# Minibinder Variants Against DsbC from Moraxella

The target is the probable thiol:disulfide interchange protein DsbC from Moraxella, and the binder is a two-helix minibinder with a loop tail.

Target sequence: MFKKLLCCSLLLCASVAYADRLWQSLNLKNSLVFKKGRGEQQAAMITDINCGYCRMLEKELDQIDNVTIYKFLTPLQGGYSQSVSIWCAANRNSAYVRSTQLQEAPKVASCSNPISSNLAWFYKKQLVGTPALIKPNGEIKYGHATKEEIKQWLKSR

Starting binder sequence: ADDDSDDNEEEIRRLERIIRYLLFILEFLLYLLENGGINEAIEKELTKAAKEYLKIRFEYLRKRNGQPDFNFYPPRRR

Predicted starting complex, target first:
Amino acid sequence: MFKKLLCCSLLLCASVAYADRLWQSLNLKNSLVFKKGRGEQQAAMITDINCGYCRMLEKELDQIDNVTIYKFLTPLQGGYSQSVSIWCAANRNSAYVRSTQLQEAPKVASCSNPISSNLAWFYKKQLVGTPALIKPNGEIKYGHATKEEIKQWLKSR
Amino acid sequence: ADDDSDDNEEEIRRLERIIRYLLFILEFLLYLLENGGINEAIEKELTKAAKEYLKIRFEYLRKRNGQPDFNFYPPRRR
Repeated sequence: MFKKLLCCSLLLCASVAYADRLWQSLNLKNSLVFKKGRGEQQAAMITDINCGYCRMLEKELDQIDNVTIYKFLTPLQGGYSQSVSIWCAANRNSAYVRSTQLQEAPKVASCSNPISSNLAWFYKKQLVGTPALIKPNGEIKYGHATKEEIKQWLKSR
Repeated sequence: ADDDSDDNEEEIRRLERIIRYLLFILEFLLYLLENGGINEAIEKELTKAAKEYLKIRFEYLRKRNGQPDFNFYPPRRR
């Protein structure tokens, strides 16, 4: 009896169904929207301002054109209140860039925000870490990647 | 060989129980942050539970699928 093979088969089936519905489960209103150029290619980024690999990935993403990236603040390594402050800033995209690229503490701010919902979604979908890039077809790419790897991954179906 | 398989399945079930427990804790802490406002003690507990969840989740993946090589926790620079 190959219980291991049966369990792997069930996990693979769930992974396919999960991938098909993963993009649709994203509430894009809960994201910071970063569009470059015509923004025709789409990705979601599960990001944590205190994650070094997230900051490394940002440097690579900055070099990619014709993409819209929906960035979801997901504070796994502390920084819940800082993530709220970024969301609640007058210019949340600028606050995010300053926090990740310059490691500047955001000006304290509070408002209705999606930070708890982003974290709840992360756990409900059983993601395993940050950064995570997600394509509309449901594929996930975890961790740091070079701009060449990301460009190629964005083109694949 | 069958004894080893049963021991591995038992460990996988143990990890699954710990994951469910940690997910319950995480959900509760998120509820407190959402409804009780920002609280440093609750944020600290959320961070602790998140780190433990990710550690156990990764161990579960190793046992279930072999050794996945993810470049995020801890960072792989080589």

All structures and binding outcomes here are computed estimates, drawn from predicted interfaces; none has been measured.

## Mutations at Thr47, Asn71 and Tyr73

Problem: Is the effect of threonine 47 to histidine, asparagine 71 to tryptophan and tyrosine 73 to leucine on predicted affinity positive, negative, or null?

Solution: Null, as predicted, so the working design stays as it was. On the binder's second helix, Thr47 packs on the target's Gln77 and Gly78; His47 instead hydrogen-bonds to the backbone of the target's loop from Leu76 to Tyr80. In the tail, Trp71 keeps Asn71's contact with the target's Tyr53 and adds Tyr142 and Gly143. The contacts don't explain why these gains bring no benefit.

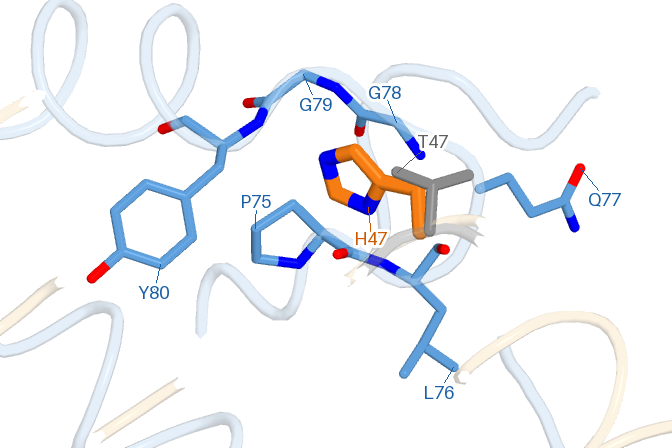
Threonine 47 to histidine near the target's Gln77, Gly78 and Tyr80, with the old side chain gray, the new one orange and target residues blue. Dashes in these pictures mark polar contacts in a single prediction; the text goes by what most predictions agree on, which may be fewer bonds.

## Mutations at Asp6, Arg57 and Asn65

Problem: Does the variant with aspartate 6 to tyrosine, arginine 57 to threonine and asparagine 65 to histidine gain or lose predicted affinity against the working design?

Solution: It is predicted to lose affinity, by a large margin, and is dropped. Asp6 and Asn65 have no steady contact with the target. Arg57, on the second helix, hydrogen-bonds to the target's Gln126 and packs on Gln126 and Val128. Threonine is shorter and uncharged, so it probably cannot replace that reach. The variant's own pose is too uncertain to read.

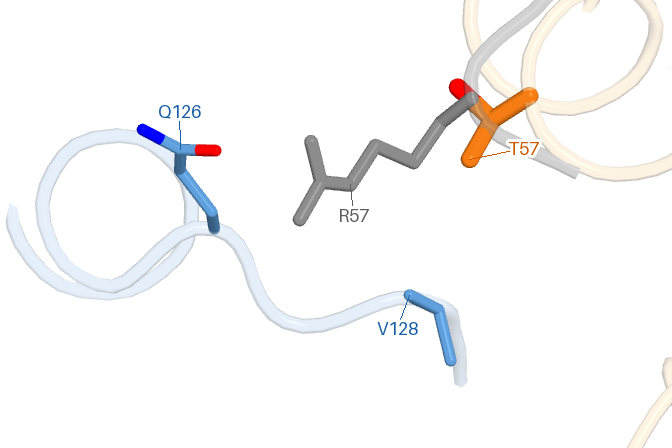
Arginine 57 to threonine, laid onto the earlier design's pose, near the target's Gln126 and Val128.

## Mutations at Tyr53, Leu54 and Tyr73

Problem: Is predicted binding better after tyrosine 53 to phenylalanine, leucine 54 to methionine and tyrosine 73 to glycine, or not?

Solution: Not; it is predicted to be worse, and the working design is kept. Phe53 still packs on the target's Tyr123. Met54 keeps Phe122 but trades Leu76 for Val128. Elsewhere, the binder's Thr47 and Asn71 lose their contacts with the target's Gln77 and Tyr53. Glycine 73 has no side chain to help hold the tail, which may contribute, but the three mutations cannot be separated.

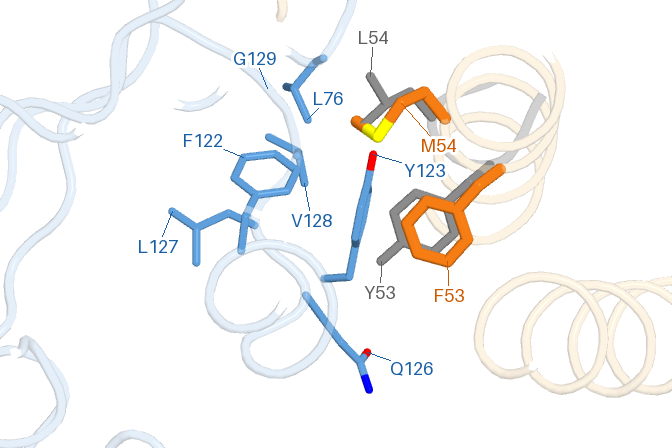
Tyrosine 53 to phenylalanine and leucine 54 to methionine near the target's Leu76, Phe122, Tyr123 and Val128.

## Mutations at Glu43, Leu46 and Phe72

Problem: Do glutamate 43 to threonine, leucine 46 to glutamate and phenylalanine 72 to glutamine improve predicted binding, or are they a liability?

Solution: Together they're a liability, with a large predicted loss, and none is carried forward. Glu43, on the second helix, packs on the target's Tyr80 and hydrogen-bonds to the backbone of Ser81. Leu46 sits lightly against Tyr80 and Leu119, and Phe72 in the tail packs on Val128 and Gly129. The likely problem is polarity: a charge enters a greasy spot at 46 while Glu43's charge is lost. No reliable pose shows what replaces these contacts.

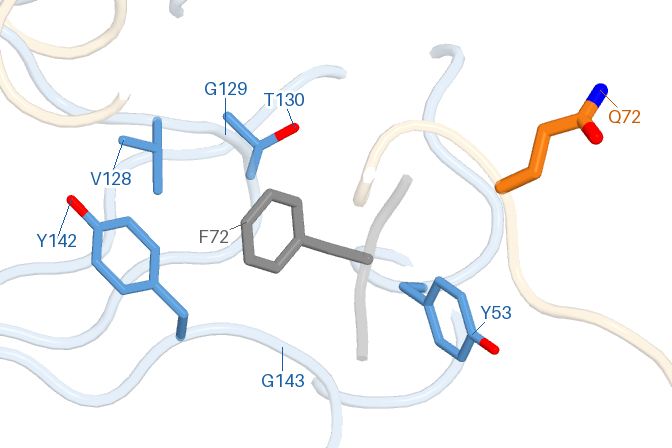
Phenylalanine 72 to glutamine, laid onto the earlier design's pose, near the target's Val128, Gly129 and Tyr142.

## Mutations at Phe72, Pro74 and Pro75

Problem: Is the effect of phenylalanine 72 to glutamine, proline 74 to methionine and proline 75 to valine on predicted affinity positive, negative, or null?

Solution: Null by prediction; the working design doesn't change. The binder shifts on the target. Gln72 leaves Val128 and Gly129 for Tyr142, while Val75 swaps Tyr53 for Gln77, Gly129 and Thr130. The binder's Phe70 and Asn71 lose their contacts, but its Tyr73 now packs on the target's Val128 and Tyr142. These losses and gains may roughly cancel.

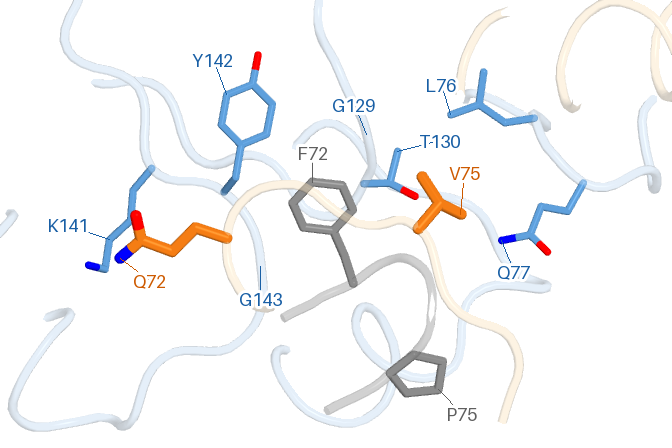
Phenylalanine 72 to glutamine and proline 75 to valine, with the old binder laid onto the new pose, near the target's Gln77, Gly129, Thr130 and Tyr142.

## Mutations at Glu43, Tyr53 and Phe70

Problem: Does the variant with glutamate 43 to lysine, tyrosine 53 to asparagine and phenylalanine 70 to isoleucine gain or lose predicted affinity against the working design?

Solution: It loses a great deal of predicted affinity and is set aside. Lysine reverses the charge of Glu43, which bonds to the backbone of the target's Ser81. Asparagine removes the ring that Tyr53 packs on the target's Tyr123, and isoleucine removes the one Phe70 packs on Tyr142. Losing the charge and both rings plausibly hurts, though the shares are unknown and the new pose is unreliable.

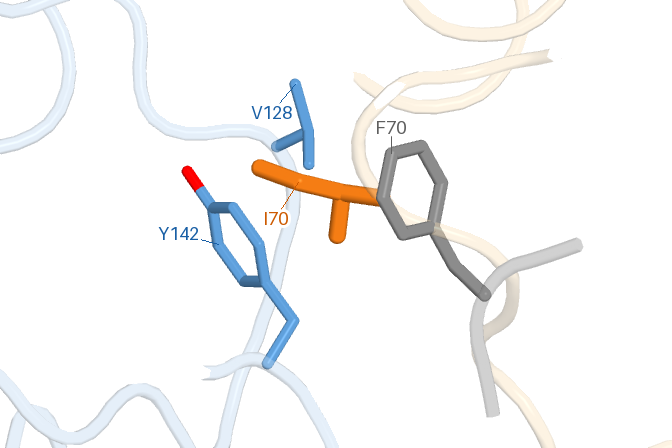
Phenylalanine 70 to isoleucine, laid onto the earlier design's pose, near the target's Val128 and Tyr142.

## Mutations at Leu33, Leu61 and Phe70

Problem: Is predicted binding better after leucine 33 to tyrosine, leucine 61 to tyrosine and phenylalanine 70 to valine, or not?

Solution: Not; the prediction is worse, and the working design stands. Tyr33 still packs on the target's Tyr80 and Tyr61 on its Val128, so both helix positions keep their partners. Val70 has no steady contact, whereas Phe70 packs on the target's Tyr142. The smaller, non-aromatic side chain may be part of the cause.

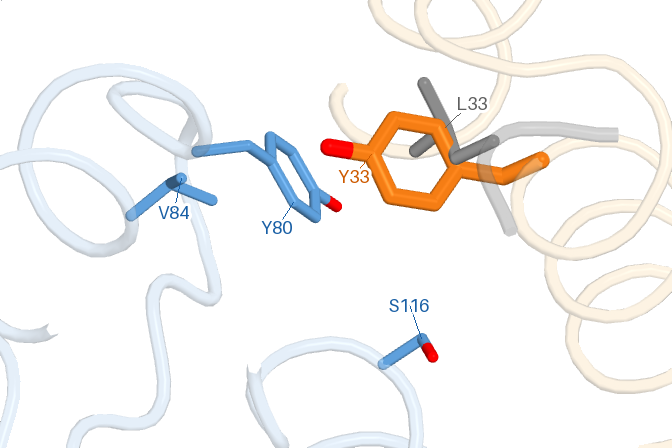
Leucine 33 to tyrosine near the target's Tyr80, Val84 and Ser116.

## Mutations at Tyr53, Pro75 and Arg76

Problem: Do tyrosine 53 to histidine, proline 75 to tyrosine and arginine 76 to phenylalanine improve predicted binding, or are they a liability?

Solution: They're a liability, and a large one by prediction; nothing is carried forward. His53 still packs on the target's Tyr123, but the pose shifts. Tyr75 moves from the target's Tyr53 to Gly129, and position 76 touches nothing steadily before or after. The binder's Phe70 and Asn71 also lose their contacts with Tyr142 and Tyr53. Loss of the tail's grip is a possible reason.

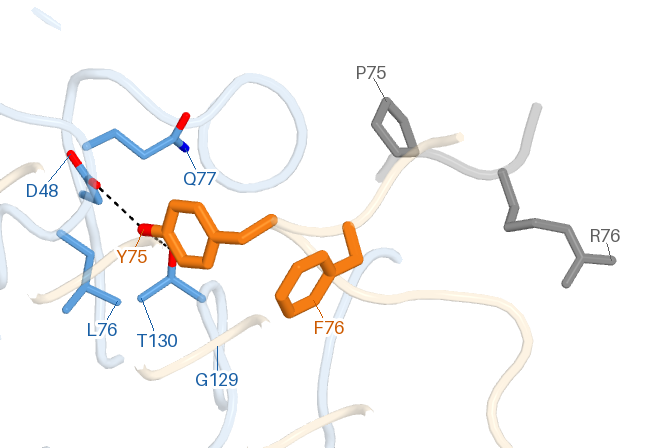
Proline 75 to tyrosine and arginine 76 to phenylalanine, with the old binder laid onto the new pose, near the target's Leu76, Gln77 and Gly129.

## Mutations at Glu9, Phe72 and Tyr73

Problem: Is the effect of glutamate 9 to valine, phenylalanine 72 to tyrosine and tyrosine 73 to valine on predicted affinity positive, negative, or null?

Solution: Null, according to the prediction, so the working design remains. Position 9 has no steady contact either way. Tyr72 keeps an aromatic ring on the target's Val128 but leaves Gly129, and Val73 touches nothing steadily. The pose shifts and Phe70 loses Tyr142; the contacts don't show what makes up for that.

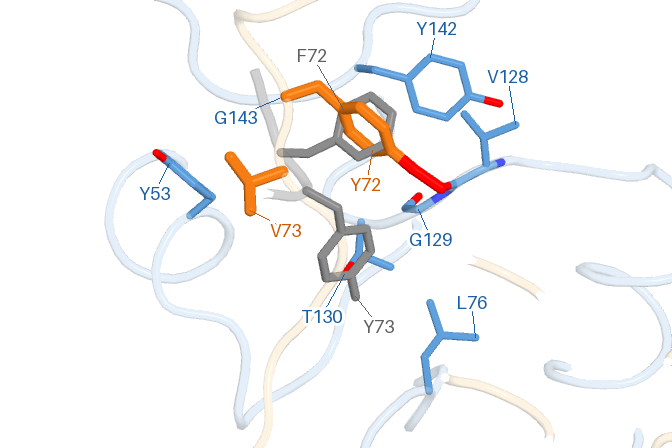
Phenylalanine 72 to tyrosine and tyrosine 73 to valine near the target's Tyr53, Val128, Gly129 and Tyr142.

## Mutations at Leu33, Glu43 and Phe70

Problem: Does the variant with leucine 33 to glutamate, glutamate 43 to lysine and phenylalanine 70 to tryptophan gain or lose predicted affinity against the working design?

Solution: It is predicted to lose affinity heavily, and the working design is unchanged. Leu33 and Glu43 both pack on the target's Tyr80, and Glu43 also bonds to the backbone of Ser81. The mutations put a charge in place of a greasy side chain at 33 and reverse the charge at 43, a likely double penalty. Trp70 is larger than the phenylalanine that packs on Tyr142, but its effect can't be isolated or its contacts trusted.

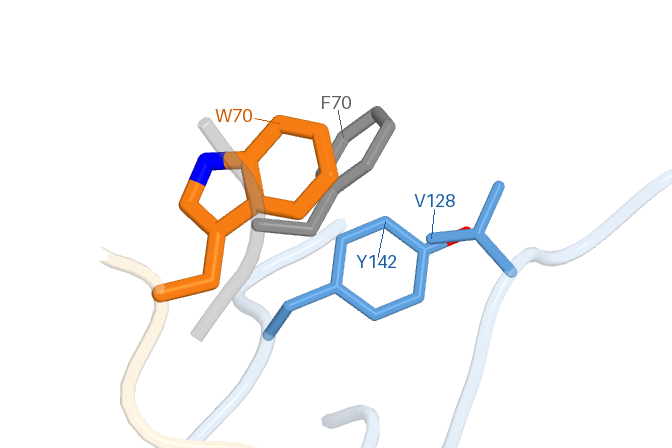
Phenylalanine 70 to tryptophan near the target's Val128 and Tyr142.

## Mutations at Glu9, Leu26 and Leu46

Problem: Is predicted binding better after glutamate 9 to arginine, leucine 26 to valine and leucine 46 to tyrosine, or not?

Solution: Not; it's predicted to be far worse, and all three are dropped. Glu9 has no steady contact. Leu26, on the first helix, packs on the target's Tyr123, and valine is shorter. Leu46 rests lightly near Tyr80 and Leu119, where tyrosine is bulkier. A poor fit in size is the likeliest reason, but no dependable pose confirms it.

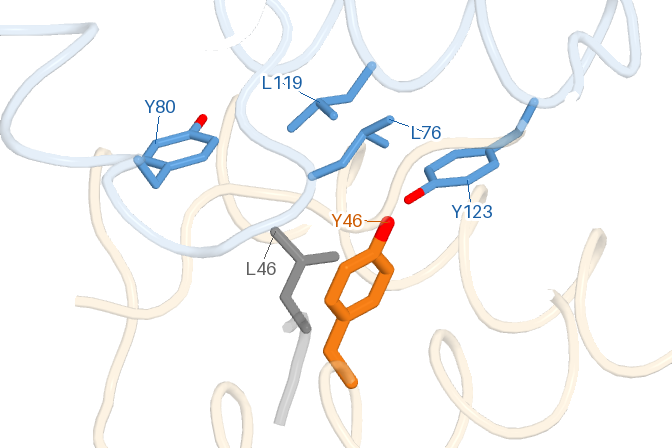
Leucine 46 to tyrosine, laid onto the earlier design's pose, near the target's Tyr80, Leu119 and Tyr123.

## Mutations at Leu26, Asn71 and Tyr73

Problem: Do leucine 26 to asparagine, asparagine 71 to lysine and tyrosine 73 to glutamate improve predicted binding, or are they a liability?

Solution: They improve predicted binding, and all three enter the working design. Asn26 still packs on the target's Tyr123 and now hydrogen-bonds to it, as a polar side chain can. Lys71 leaves Tyr53 and pairs backbone to backbone with His144, while Glu73 only grazes Tyr53. The new bond at 26 may help, but the mutations aren't tested apart.

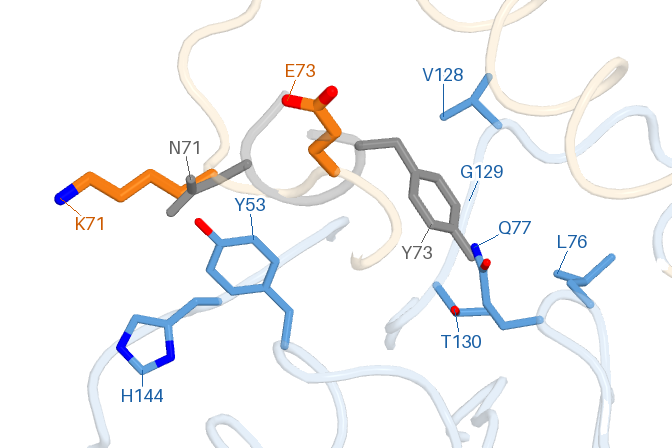
Asparagine 71 to lysine and tyrosine 73 to glutamate near the target's Tyr53, Gln77, Val128 and His144.

## Mutations at Leu33, Thr47 and Pro75

Problem: Is the effect of leucine 33 to methionine, threonine 47 to isoleucine and proline 75 to serine on predicted affinity positive, negative, or null?

Solution: Negative, with a large predicted drop, so the updated working design stays. Met33 still packs on the target's Tyr80, Ile47 on Gln77 and Gly78, and position 75 has no steady contact. The damage shows elsewhere: Asn26 and Glu34 lose their hydrogen bonds to the target's Tyr123 and Ser116, and Glu43's moves from the backbone of Ser81 to that of Gly79. Losing polar bonds probably matters, whichever mutation causes it.

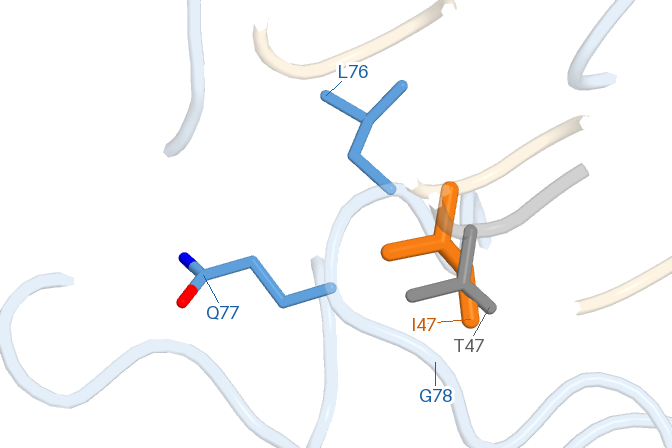
Threonine 47 to isoleucine near the target's Leu76, Gln77 and Gly78.

## Mutations at Leu33, Leu61 and Phe72

Problem: Does the variant with leucine 33 to isoleucine, leucine 61 to valine and phenylalanine 72 to valine gain or lose predicted affinity against the working design?

Solution: It gains predicted affinity, and all three mutations join the working design. Ile33 still packs on the target's Tyr80. Val61 packs on Val128, which Leu61 only brushes. Val72 gives up Val128 but keeps Gly129 and Tyr142 and adds Thr130. Smaller greasy side chains may simply fit better here, though no single mutation can take the credit.

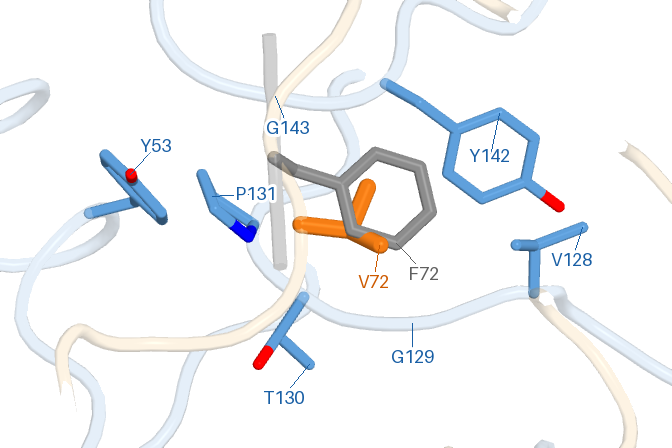
Phenylalanine 72 to valine near the target's Val128, Gly129, Thr130 and Tyr142.

## Mutations at Leu23, Pro74 and Pro75

Problem: Is predicted binding better after leucine 23 to asparagine, proline 74 to tyrosine and proline 75 to valine, or not?

Solution: Not; it's much worse by prediction, and the working design holds. Leu23, on the first helix, packs on the target's Tyr123 and Gln126. Asparagine is polar and probably gives up greasy contact there. Pro74 packs on Gln77, and Pro75 has no steady partner. The variant's placement is too doubtful to apportion blame.

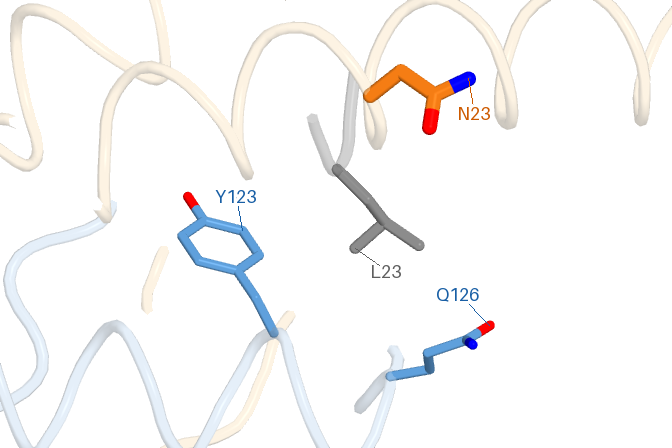
Leucine 23 to asparagine, laid onto the earlier design's pose, near the target's Tyr123 and Gln126.

## Mutations at Glu43, Thr47 and Arg57

Problem: Do glutamate 43 to arginine, threonine 47 to valine and arginine 57 to aspartate improve predicted binding, or are they a liability?

Solution: They're a liability, with a large predicted loss, and are not kept. Glu43 hydrogen-bonds to Ser81 and to the backbone of the target's Tyr80 and Ser81; Arg57 bonds to Gln126, side chain and backbone. Both charges are reversed, which likely breaks these bonds. Thr47 packs on Gly78, and valine's part is unclear without a trustworthy pose.

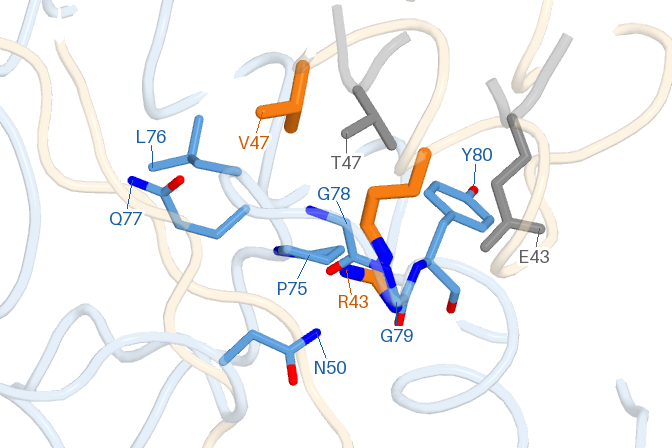
Glutamate 43 to arginine and threonine 47 to valine, laid onto the earlier design's pose, near the target's Gln77, Gly78 and Tyr80.

## Mutations at Asn26, Glu43 and Arg78

Problem: Is the effect of asparagine 26 to threonine, glutamate 43 to proline and arginine 78 to lysine on predicted affinity positive, negative, or null?

Solution: Negative, and strongly so in the prediction; the working design is retained. Asn26 packs on and hydrogen-bonds to the target's Tyr123, while Glu43 holds Tyr80 and Ser81. Proline has no charge to offer and tends to disrupt a helix, a probable reason for the loss. Arg78 has no steady contact, and the new pose can't be relied on.

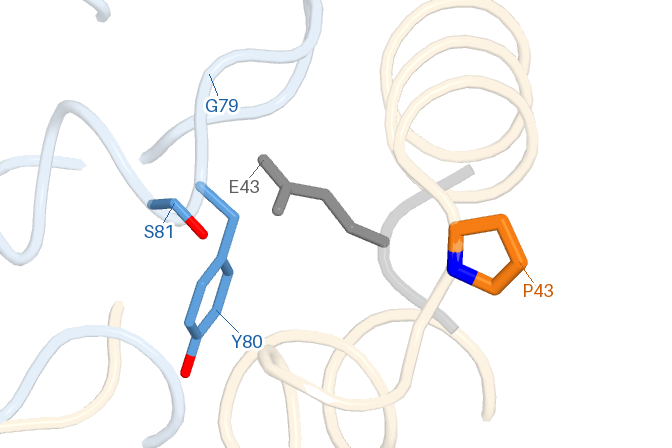
Glutamate 43 to proline, laid onto the earlier design's pose, near the target's Gly79, Tyr80 and Ser81.

## Mutations at Lys71, Pro75 and Arg78

Problem: Does the variant with lysine 71 to leucine, proline 75 to alanine and arginine 78 to glutamine gain or lose predicted affinity against the working design?

Solution: Neither; predicted affinity is conserved, and the working design stays. Leu71 keeps Lys71's packing on the target's Tyr53 and adds a backbone-to-backbone hydrogen bond with His144. Ala75 now packs on Tyr53, and position 78 touches nothing steadily. The contacts don't explain why these additions bring no gain.

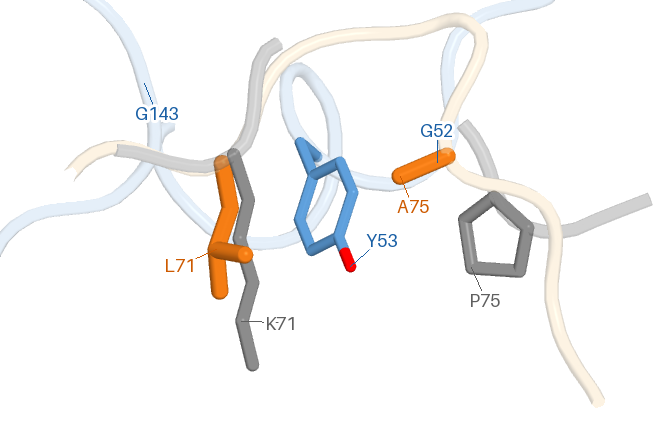
Lysine 71 to leucine and proline 75 to alanine near the target's Gly52, Tyr53 and Gly143.

## The Final Design

Problem: Which design is the overall best, and how does it compare with the start?

Solution: It is the variant with isoleucine 33, valine 61 and valine 72, which also carries asparagine 26, lysine 71 and glutamate 73. It is predicted to bind far better than the starting design.

Final binder sequence: ADDDSDDNEEEIRRLERIIRYLLFINEFLLYLIENGGINEAIEKELTKAAKEYLKIRFEYVRKRNGQPDFKVEPPRRR

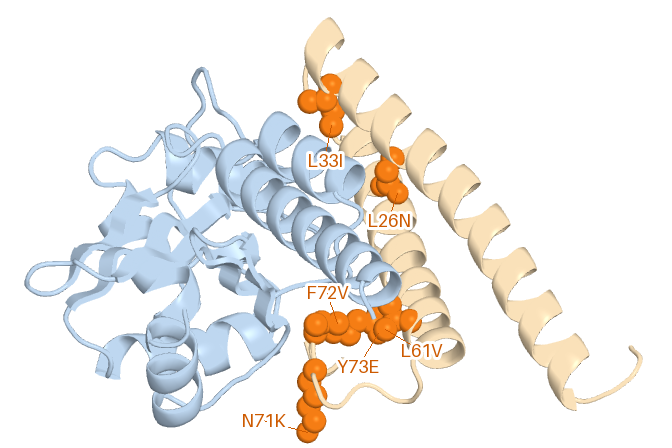
The whole final complex, with the target pale blue, the binder pale orange and the side chains that differ from the start as orange spheres.

## What This Target Wants from a Binder

Problem: Which positions carry the interface, and what does each need?

Solution: The predictions favor two helices with greasy contacts framed by a few polar anchors. Glu43 is the clearest anchor, at the target's Tyr80 and Ser81: threonine, lysine, arginine and proline all appear in variants that fall far behind. Arg57, at Gln126, looks similar, since neither threonine nor aspartate does well. Both cases rest on combined mutations.

Among the greasy positions, keep leucine at 23 and 46. Near Tyr80, position 33 favors isoleucine or leucine; variants with tyrosine, methionine or glutamate do worse. Valine suits 61. At 26, asparagine can bond to Tyr123, and variants with valine or threonine fare badly. Keep the aromatic rings of Tyr53 and Phe70, as every variant that changes either is predicted to be worse.

The tail is more forgiving. Position 72 accepts several side chains, with valine in the best design, and 71 accepts tryptophan, lysine or leucine. At 47, histidine is tolerated, while isoleucine and valine appear only in failing combinations. Above all, avoid reversing the charge at 43 or 57, or placing a charge at 33 or 46.